# Fitting a nanobody to a YlxR family protein

A surface that mixes charge with grease poses an awkward chemical problem. A binder has to cover the hydrophobic side chains without stranding the charged ones away from water. The site here, on a YlxR family protein from Mesomycoplasma, is such a surface: mostly helical, with leucine, isoleucine, valine and phenylalanine set among glutamates and lysines.

The structures and outcomes below are all model predictions, and experiments might show something different.

Target sequence: MNLNYNRKCIVCQQVLHVTKLLRFVYKNKQVSIDDLSQNSKISGRGAYVCKQEDQIALLFKKRLLNRSFKTKINSEIYEQLLVEVEKNGQKRTP

Starting nanobody: QVQLQESGGGLVQAGGSLRLSCAASGTISPNAFLGWYRQAPGKEREFVAAILGDDVTAYADSVKGRFTISRDNAKNTVYLQMNSLKPEDTAVYYCAVGRFLVGLGGGETYWGQGTQVTVSS

Folding the sequences together gives this model.
């Protein structure tokens, strides 16, 4: 997939190049984080947030994915996403 | 630049409780991730608990319902209340401060030196 496109951040509402954004993907009633640095893009509806600590924190504090995905995302899913952000900071060996 | 100092570890019998503290020096963003990790001998360091701001928390499955993370912003300190301790909880516990983006390819995580927790039967 070519990463030469722009998307709107759901926190600050600015339109930015996708390389400045983190993508959350909704598919099959699950939410995952898409690292767009890979050759392929995770299939599903995307919500984009600036790669900035305060905006990512606001997403979790206000549970902004509910509005973006037009569905009630359970608090357990938000907890799992926060853990995933933390685990990816630990250099895991596949 | 942040320095972290853990305290409160020690030897405790199974079923007992301990409260770990992590005092931070320097400026920490109110939106910074704060967390606890642990490492048993011969094992990889594993996630235990995290807190974002004052009230958004996450726990590893192995500690849910037994451990509670909390934060005192006035004292610049993070706590881990550990109840119903098991021998499997024996490890060196580390405090960490990082950015959300560390897990997604950005920023740095600052670590404390660790405090030993030993749970005997």
């Amino acid at each position: 997939m070519n990463l030469n496109y722009n998307r709107k951040c759901i926190v600050c509402q600015q339109v930015l190049h996708v390389t400045k954004l983190l993508r959350f993907v909704y598919k099959n009633k699950q939410v995952s984080i898409d690292d767009l640095s890979q050759n392929s893009k995770i299939s599903g509806r995307g919500a984009y947030v600036c790669k900035q600590e305060d905006q990512i924190a606001l997403l979790f504090k206000k549970r902004l994915l509910n509005r973006s995905f037009k569905t009630k995302i359970n608090s357990e899913i938000y907890e799992q996403l926060l853990v995933e952000v933390e685990k990816n900071g630990q250099k895991r060996t596949p | 630049q942040v320095q972290l100092q853990e305290s409160g570890g020690g030897l405790v019998q199974a079923g007992g409780s301990l409260r770990l503290s992590c005092a931070a020096s320097g400026t920490i963003s109110p939106n910074a991730f704060l967390g606890w990790y642990r490492q048993a001998p011969g094992k990889e360091r594993e996630f235990v608990a995290a807190i974002l701001g004052d009230d958004v928390t996450a726990y590893a499955d192995s500690v849910k319902g037994r451990f509670t993370i909390s934060r005192d912003n006035a004292k610049n300190t993070v706590y881990l209340q550990m109840n119903s301790l098991k021998p499997e909880d024996t490890a060196v516990y580390y405090c960490a401060v990082g950015r959300f983006l560390v897990g997604l390819g950005g920023g740095e995580t600052y670590w404390g030196q660790g405090t030993q927790v030993t749970v005997s039967s």

Numbering runs sequentially along each chain, without an antibody numbering scheme. The nanobody begins with all three CDR loops on the target, helped by framework residues: its Tyr37 hydrogen-bonds to target Glu86, and its Lys64 forms a salt bridge with target Glu79. Each trial makes replacements in the running best, initially this starting design, and is compared with it.

Trial 1. In CDR3, Phe100 packs against target Ile56 and Val85, while Gly107 has no steady contact. What does Phe100Trp/Gly107Arg do to affinity? Prediction: it raises it, and both replacements are kept. The pose shifts, Trp100 lies against target Lys51, and Arg107 meets target Gly89 and forms a salt bridge with Glu86. Binder Ser29 and Asn31 gain hydrogen bonds to target Glu53 and Asp54, respectively. The new charge pairing plausibly helps, but neither replacement can take sole credit.

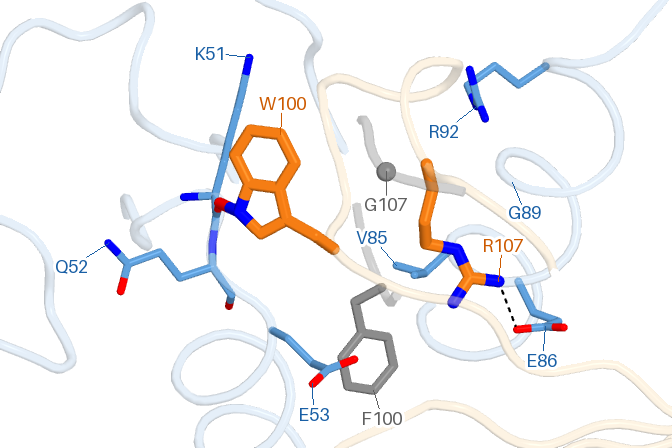
Phe100Trp/Gly107Arg near target Lys51, Glu86 and Gly89, with the old binder laid onto the new pose, old side chains gray, new ones orange and target residues blue. These views use one predicted model apiece and draw its polar contacts as dashes; the text goes by what most predictions agree on, which may be fewer bonds.

Trial 2. Neither Leu101 nor Val102 in CDR3 touches the target steadily. Is Leu101Ser/Val102Ile likely to harm binding? Prediction: no, it is about neutral, and the running best stands. Ser101 finds no steady partner and Ile102 only grazes target Lys51, though binder Trp100 picks up target Leu22. This stretch of loop seems too loosely engaged here to matter much.

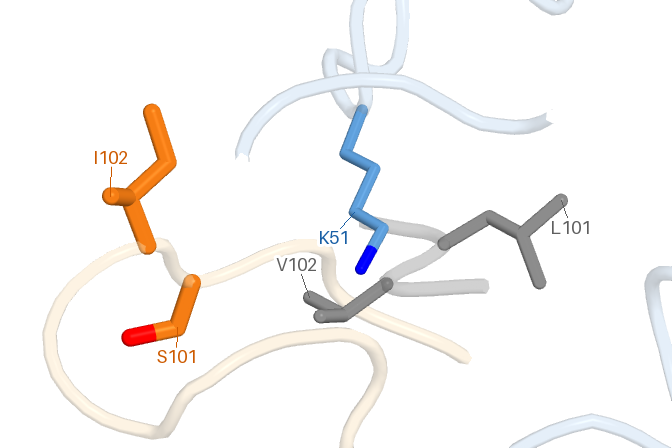
Leu101Ser/Val102Ile beside target Lys51, with the old binder laid onto the new pose.

Trial 3. Further along CDR3, Leu104 has no steady contact, while Arg107 lies against target Gly89 and pairs with Glu86. Is binding lost with Leu104Val/Arg107Ser? Prediction: yes, it declines, and the pair is dropped. Val104 remains unengaged, and Ser107 merely brushes target Arg92 and Thr93. Serine lacks arginine's reach and charge, so the missing salt bridge is a likely cause, although contacts also rearrange elsewhere.

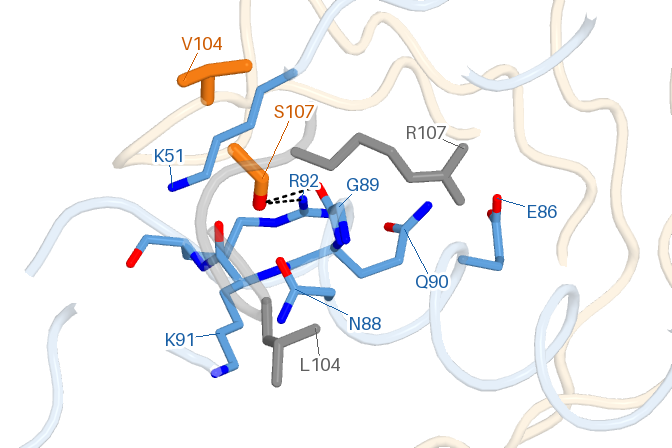
Leu104Val/Arg107Ser with target Glu86, Gly89 and Arg92.

Trial 4. In CDR1, Ser29 hydrogen-bonds to target Glu53, while Asn31 bonds to target Asp54 and Lys61 and packs on Ala57. Is the Ser29Phe/Asn31Gln variant a tighter or a looser binder? Prediction: neither, so the running best is retained. Phe29 has no steady contact, and Gln31 hardly reaches target Glu53. New contacts, including a salt bridge from binder Asp55 to target Lys61, may offset the lost hydrogen bonds.

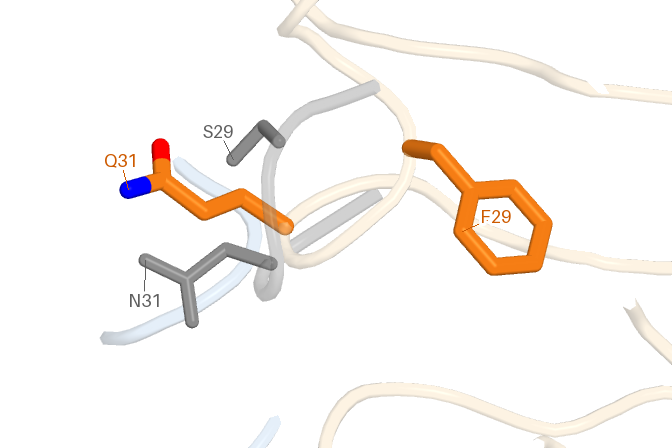
Ser29Phe/Asn31Gln, with the old binder laid onto the new pose and no target residue close enough to draw.

Trial 5. Val56 in CDR2 rests on target Lys61; in CDR3, Gly98 grazes target Glu53 and Leu101 is unengaged. Does Val56Leu/Gly98Thr/Leu101Ser give the target a stronger partner? Prediction: yes, and all three carry forward. Binder Leu56 reaches target Phe60 as well as Lys61, Thr98 hydrogen-bonds to target Glu86, and Ser101 brushes target Lys51. Extra hydrophobic cover and a hydroxyl for the glutamate probably outweigh the binder's lost bonds to target Glu79, though their shares cannot be separated.

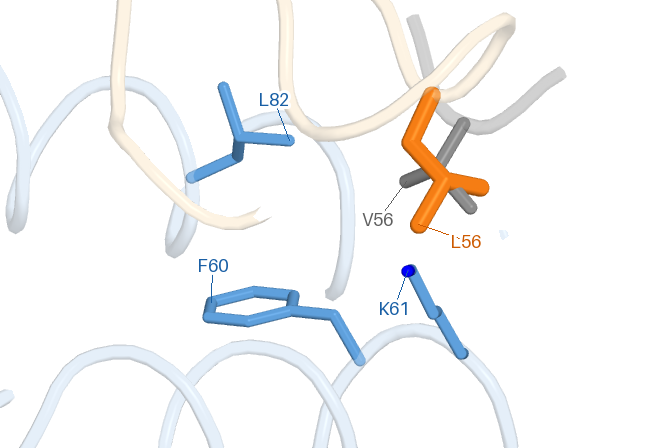
Val56Leu with target Phe60, Lys61 and Leu82.

Trial 6. Leu34 in CDR1 only just touches target Glu86, as Val102 does target Gln52. Does Leu34Gly/Val102Ile outperform the running best at binding? Prediction: yes, and both are adopted. Gly34 has no steady contact, but Ile102 packs against target Lys20 and Lys51, and its backbone hydrogen-bonds to Gln52 and the Lys51 backbone. The same isoleucine did little in trial 2, so its fit may depend on Gly34 or on the replacements kept since.

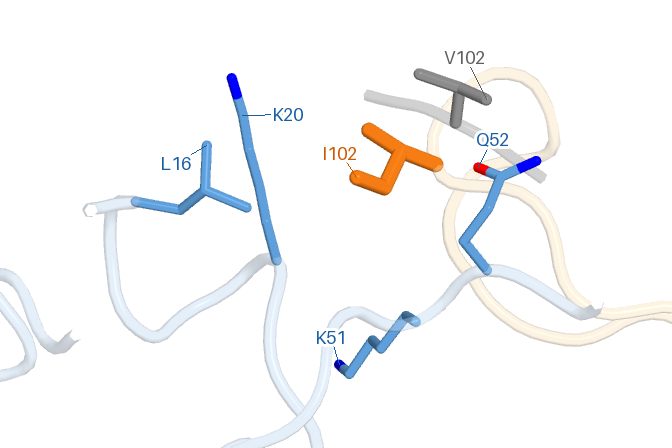
Val102Ile among target Leu16, Lys20, Lys51 and Gln52.

Trial 7. Binder Ser101 now shares a backbone hydrogen bond with target Lys51. What does Ser101Thr do to affinity? Prediction: it lowers it, so serine stays. Thr101 keeps only a glancing contact with that lysine. Threonine branches close to the main chain, which may disfavor the loop shape that lets the backbones pair.

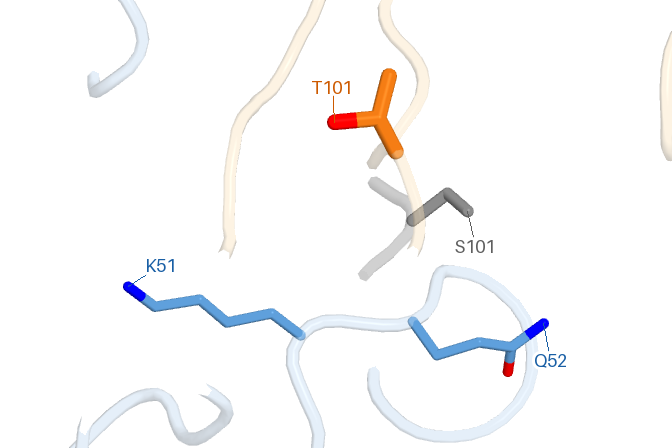
Ser101Thr beside target Lys51 and Gln52.

Trial 8. Thr57 in CDR2 skims target Glu79 and Leu82, and Arg99 in CDR3 forms a salt bridge with target Glu53. Is Thr57Arg/Arg99Lys likely to harm binding? Prediction: yes, severely, and neither is kept. Arg57 gains nothing, Lys99 scarcely touches the glutamate, and binder Arg107 loses its bond to the target Glu86 backbone. Lysine preserves the charge but may miss the geometry of arginine's broad guanidinium group; Arg57 could share the blame.

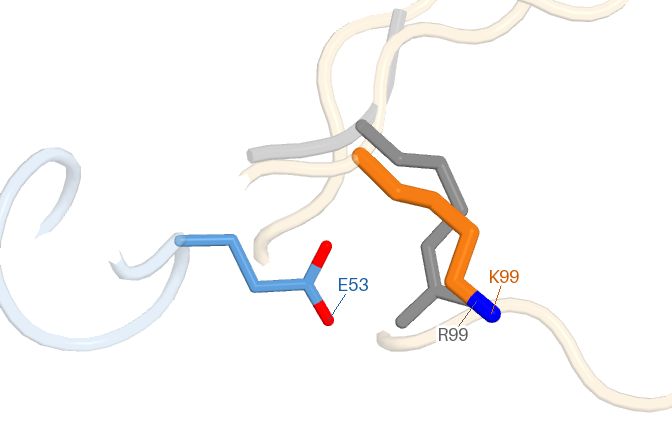
Arg99Lys beside target Glu53.

Trial 9. Binder Leu56 covers target Phe60 and Lys61, Thr57 skims target Glu79 and Leu82, and Ile102 engages target Lys20, Lys51 and Gln52. Is binding lost with Leu56Tyr/Thr57Asp/Ile102Ser? Prediction: yes, it falls sharply, and the set is discarded. Tyr56 trades target Lys61 for Tyr78 and Leu82, Asp57 puts a negative charge near target Glu79, and Ser102 retains only packing with target Gln52. Charge repulsion and the lost backbone bonds are both plausible causes.

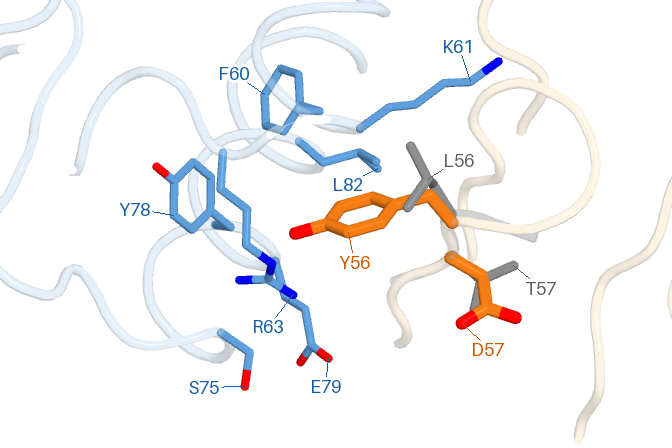
Leu56Tyr/Thr57Asp with target Phe60, Lys61, Tyr78, Glu79 and Leu82.

Trial 10. Ser29 bonds to target Glu53, Leu52 in CDR2 packs against target Ala57, Phe60 and Leu82, and Ser101 pairs with the target Lys51 backbone. Does Ser29Pro/Leu52Glu/Ser101Gly make a tighter or a looser binder? Prediction: far looser, and it is set aside. The model cannot place this variant reliably, leaving no contacts to interpret. Burying a carboxylate in a hydrophobic patch is costly, which makes Glu52 a reasonable suspect.

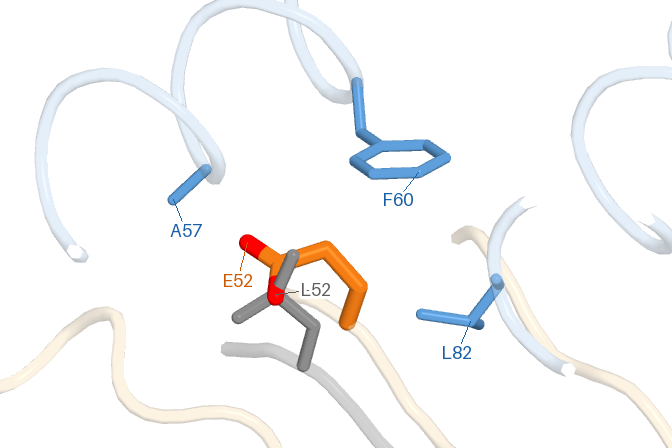
Leu52Glu with target Ala57, Phe60 and Leu82.

Trial 11. Phe33 in CDR1 packs against target Ile56, Leu82, Val85 and Glu86. Binder Leu52 covers the adjoining hydrophobic patch, and Thr98 bonds to target Glu86. Does Phe33Ile/Leu52Pro/Thr98Ser give the target a stronger partner? Prediction: no, a much weaker one, so nothing carries over. No dependable pose emerges. Smaller side chains could leave the center underfilled, and proline could distort CDR2, but these are inferences from chemistry alone.

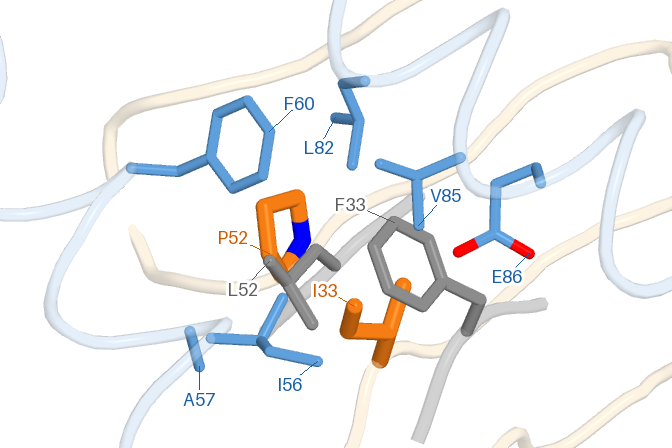
Phe33Ile/Leu52Pro with target Ile56, Ala57, Phe60, Leu82 and Val85.

Trial 12. Arg107 now hydrogen-bonds to the backbone of target Glu86 and packs against Asn88 and Gly89. Does Arg107Phe outperform the running best? Prediction: no, it underperforms badly, and arginine stays. Phe107 keeps only target Gly89, and binder Trp100 and Ser101 lose their backbone bonds to the target. The ring cannot donate a hydrogen bond at this helix end, and losing that anchor may unsettle the whole loop.

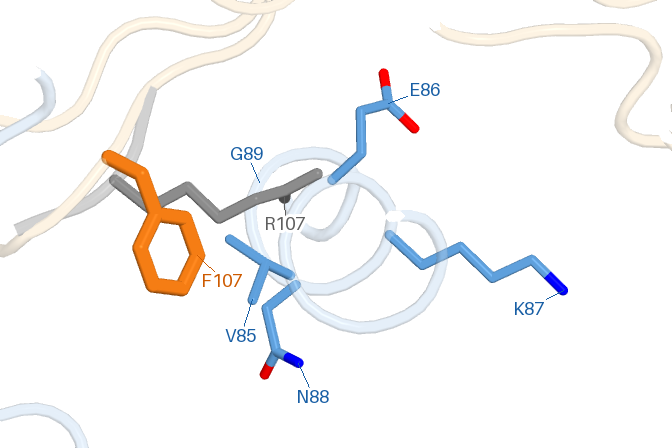
Arg107Phe beside target Glu86, Asn88 and Gly89.

Trial 13. Binder Leu52 sits against target Ala57, Phe60 and Leu82. What does Leu52Phe do to affinity? Prediction: it lowers it greatly, and leucine is retained. Phe52 keeps those contacts and adds target Ile56, while binder Leu56 loses target Lys61. The contacts alone do not explain so large a drop; perhaps the rigid ring fits poorly where leucine sits comfortably.

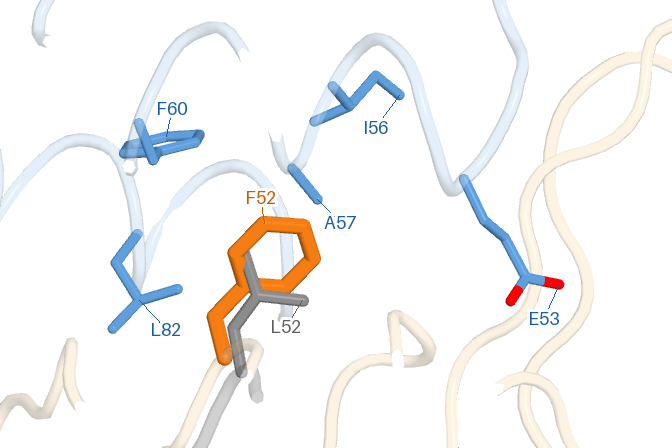
Leu52Phe among target Ile56, Ala57, Phe60 and Leu82.

Trial 14. Ala58 in CDR2 packs against target Glu79. Is Ala58Gly likely to harm binding? Prediction: no, it is likely beneficial, and glycine joins the running best. Gly58 makes only faint contact with target Glu79, Leu82 and Val83. No new bond explains the gain, though removing the methyl group may let the binder settle more easily against this helix.

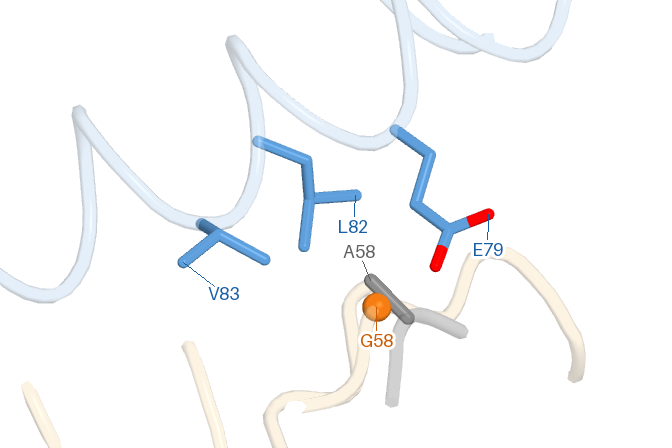
Ala58Gly beside target Glu79, Leu82 and Val83.

Trial 15. Binder Leu56 covers target Phe60 and Lys61, Ser101 now brushes target Lys51 and Gln52, and Arg107 bonds to the target Glu86 backbone. Is binding lost with Leu56Ile/Ser101Leu/Arg107Tyr? Prediction: yes, heavily, and all three are rejected. The isoleucine adds target Leu82, Leu101 grazes target Lys51, and Tyr107 bonds to the target Asn88 backbone instead. Binder Trp100 loses its backbone bond to target Glu53, and Ile102 leaves target Lys20. As in trial 12, removing the arginine may disturb CDR3.

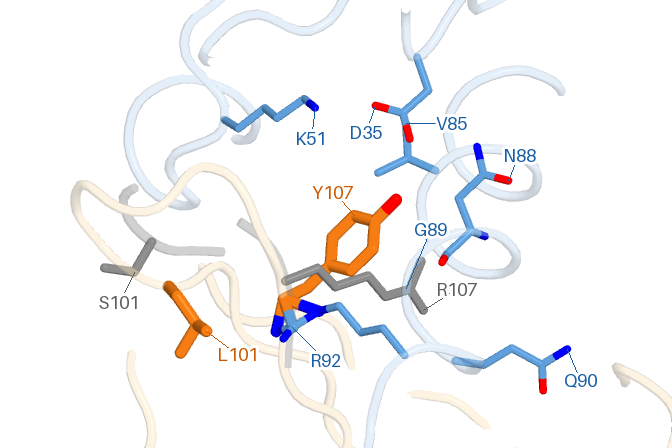
Ser101Leu/Arg107Tyr with target Lys51, Asn88, Gly89 and Arg92.

Trial 16. Phe33 covers target Ile56, Leu82, Val85 and Glu86, Gly58 skims the Glu79 helix, and Arg107 holds the target Glu86 backbone. Is Phe33Tyr/Gly58Tyr/Arg107Asn a tighter or a looser binder? Prediction: much looser, leaving the running best in place. The pose is too uncertain to read. A buried hydroxyl at 33, crowding at 58 or a short reach at 107 could each contribute.

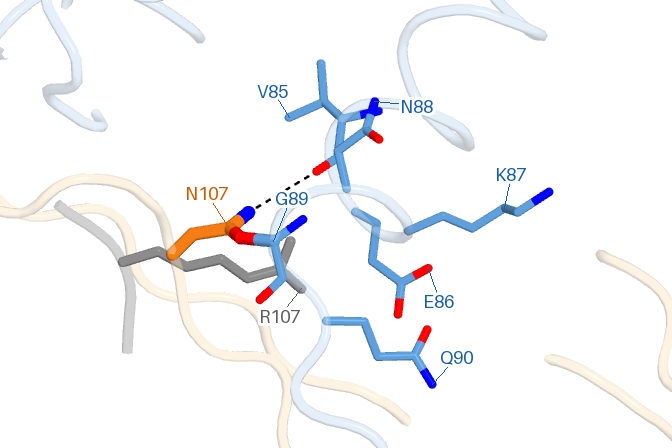
Arg107Asn with target Glu86, Asn88 and Gly89.

Trial 17. Thr109 in CDR3 lightly touches target Gln90. Does Thr109His give the target a stronger partner? Prediction: no, a weaker one, so threonine remains. His109 only grazes target Glu86, while binder Arg99 loses packing against target Glu53 and Ile102 loses its bond to target Gln52. The effect seems indirect, perhaps through the shape of the loop.

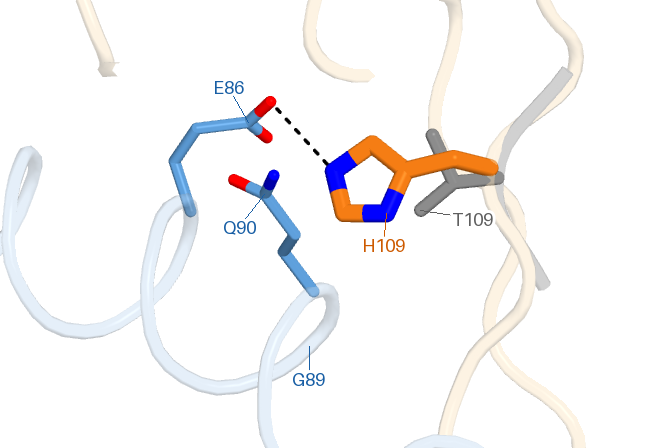
Thr109His near target Glu86, Gly89 and Gln90.

Trial 18. Ser29 hydrogen-bonds to target Glu53, and Tyr59 in CDR2 brushes target Glu79 and Val83. Does Ser29Pro/Tyr59Phe outperform the running best? Prediction: no, they perform about alike, and the pair is not adopted. Pro29 gives up the hydrogen bond, Phe59 keeps the same light contacts, and the Trp100 backbone gains a bond to target Glu53. Both hydroxyls look dispensable, which suggests that Pro29 was not the main problem in trial 10.

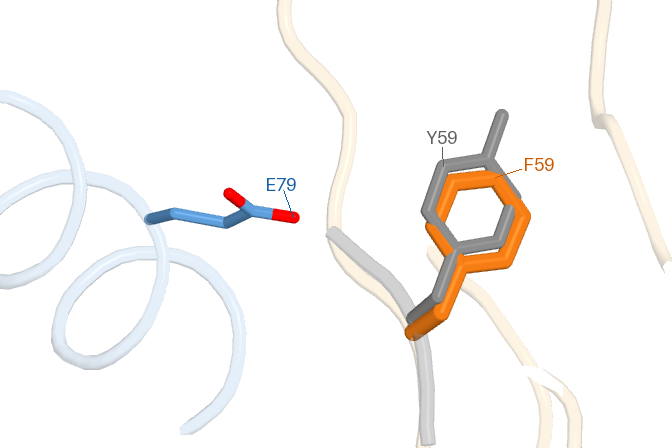
Tyr59Phe beside target Glu79.

The best design overall comes from trial 14 and carries Leu34Gly/Val56Leu/Ala58Gly/Gly98Thr/Phe100Trp/Leu101Ser/Val102Ile/Gly107Arg. It is predicted to bind far better than the starting nanobody, with a confidently modelled interface.

Final nanobody: QVQLQESGGGLVQAGGSLRLSCAASGTISPNAFGGWYRQAPGKEREFVAAILGDDLTGYADSVKGRFTISRDNAKNTVYLQMNSLKPEDTAVYYCAVTRWSIGLGGRETYWGQGTQVTVSS

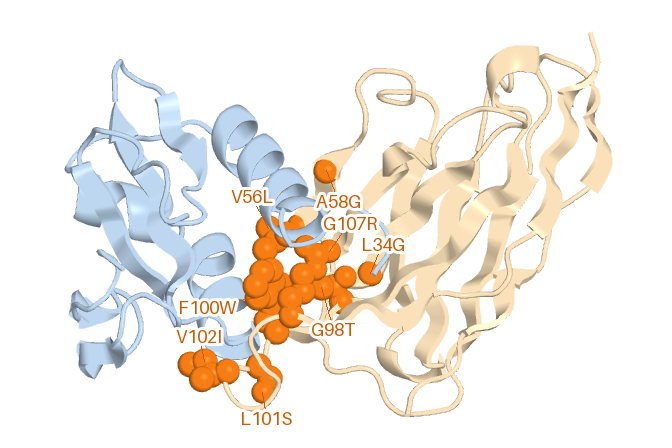
The whole final complex, with the target pale blue, the binder pale orange and side chains that differ from the start as orange spheres.

So what does this target want? The predictions favor a closely fitted hydrophobic center. Binder Phe33, Leu52 and Leu56 together cover target Ile56, Ala57, Phe60, Leu82 and Val85, while Trp100 stretches from that patch to target Leu22 and Lys51. Beside it, binder Ile102 packs against target Lys20 and Lys51 and bonds through its backbone, with serine preferred over threonine at 101.

Around that center, they favor well-placed hydrogen-bond donors. Binder Tyr37 and Thr98 serve target Glu86, Arg107 reaches that residue's backbone, and Arg99 pairs with target Glu53. Binder Ser29 and Asn31 also make hydrogen bonds, but appear more forgiving.

The clearest things to avoid, by these predictions, are an aromatic ring at binder position 52 or 107, histidine at 109, and even a methyl group at 58. Every variant that gives up Arg107 fares worse. Charged residues at binder positions 52 and 57, lysine at 99 and changes to Phe33 also look risky, though each appears only alongside other replacements.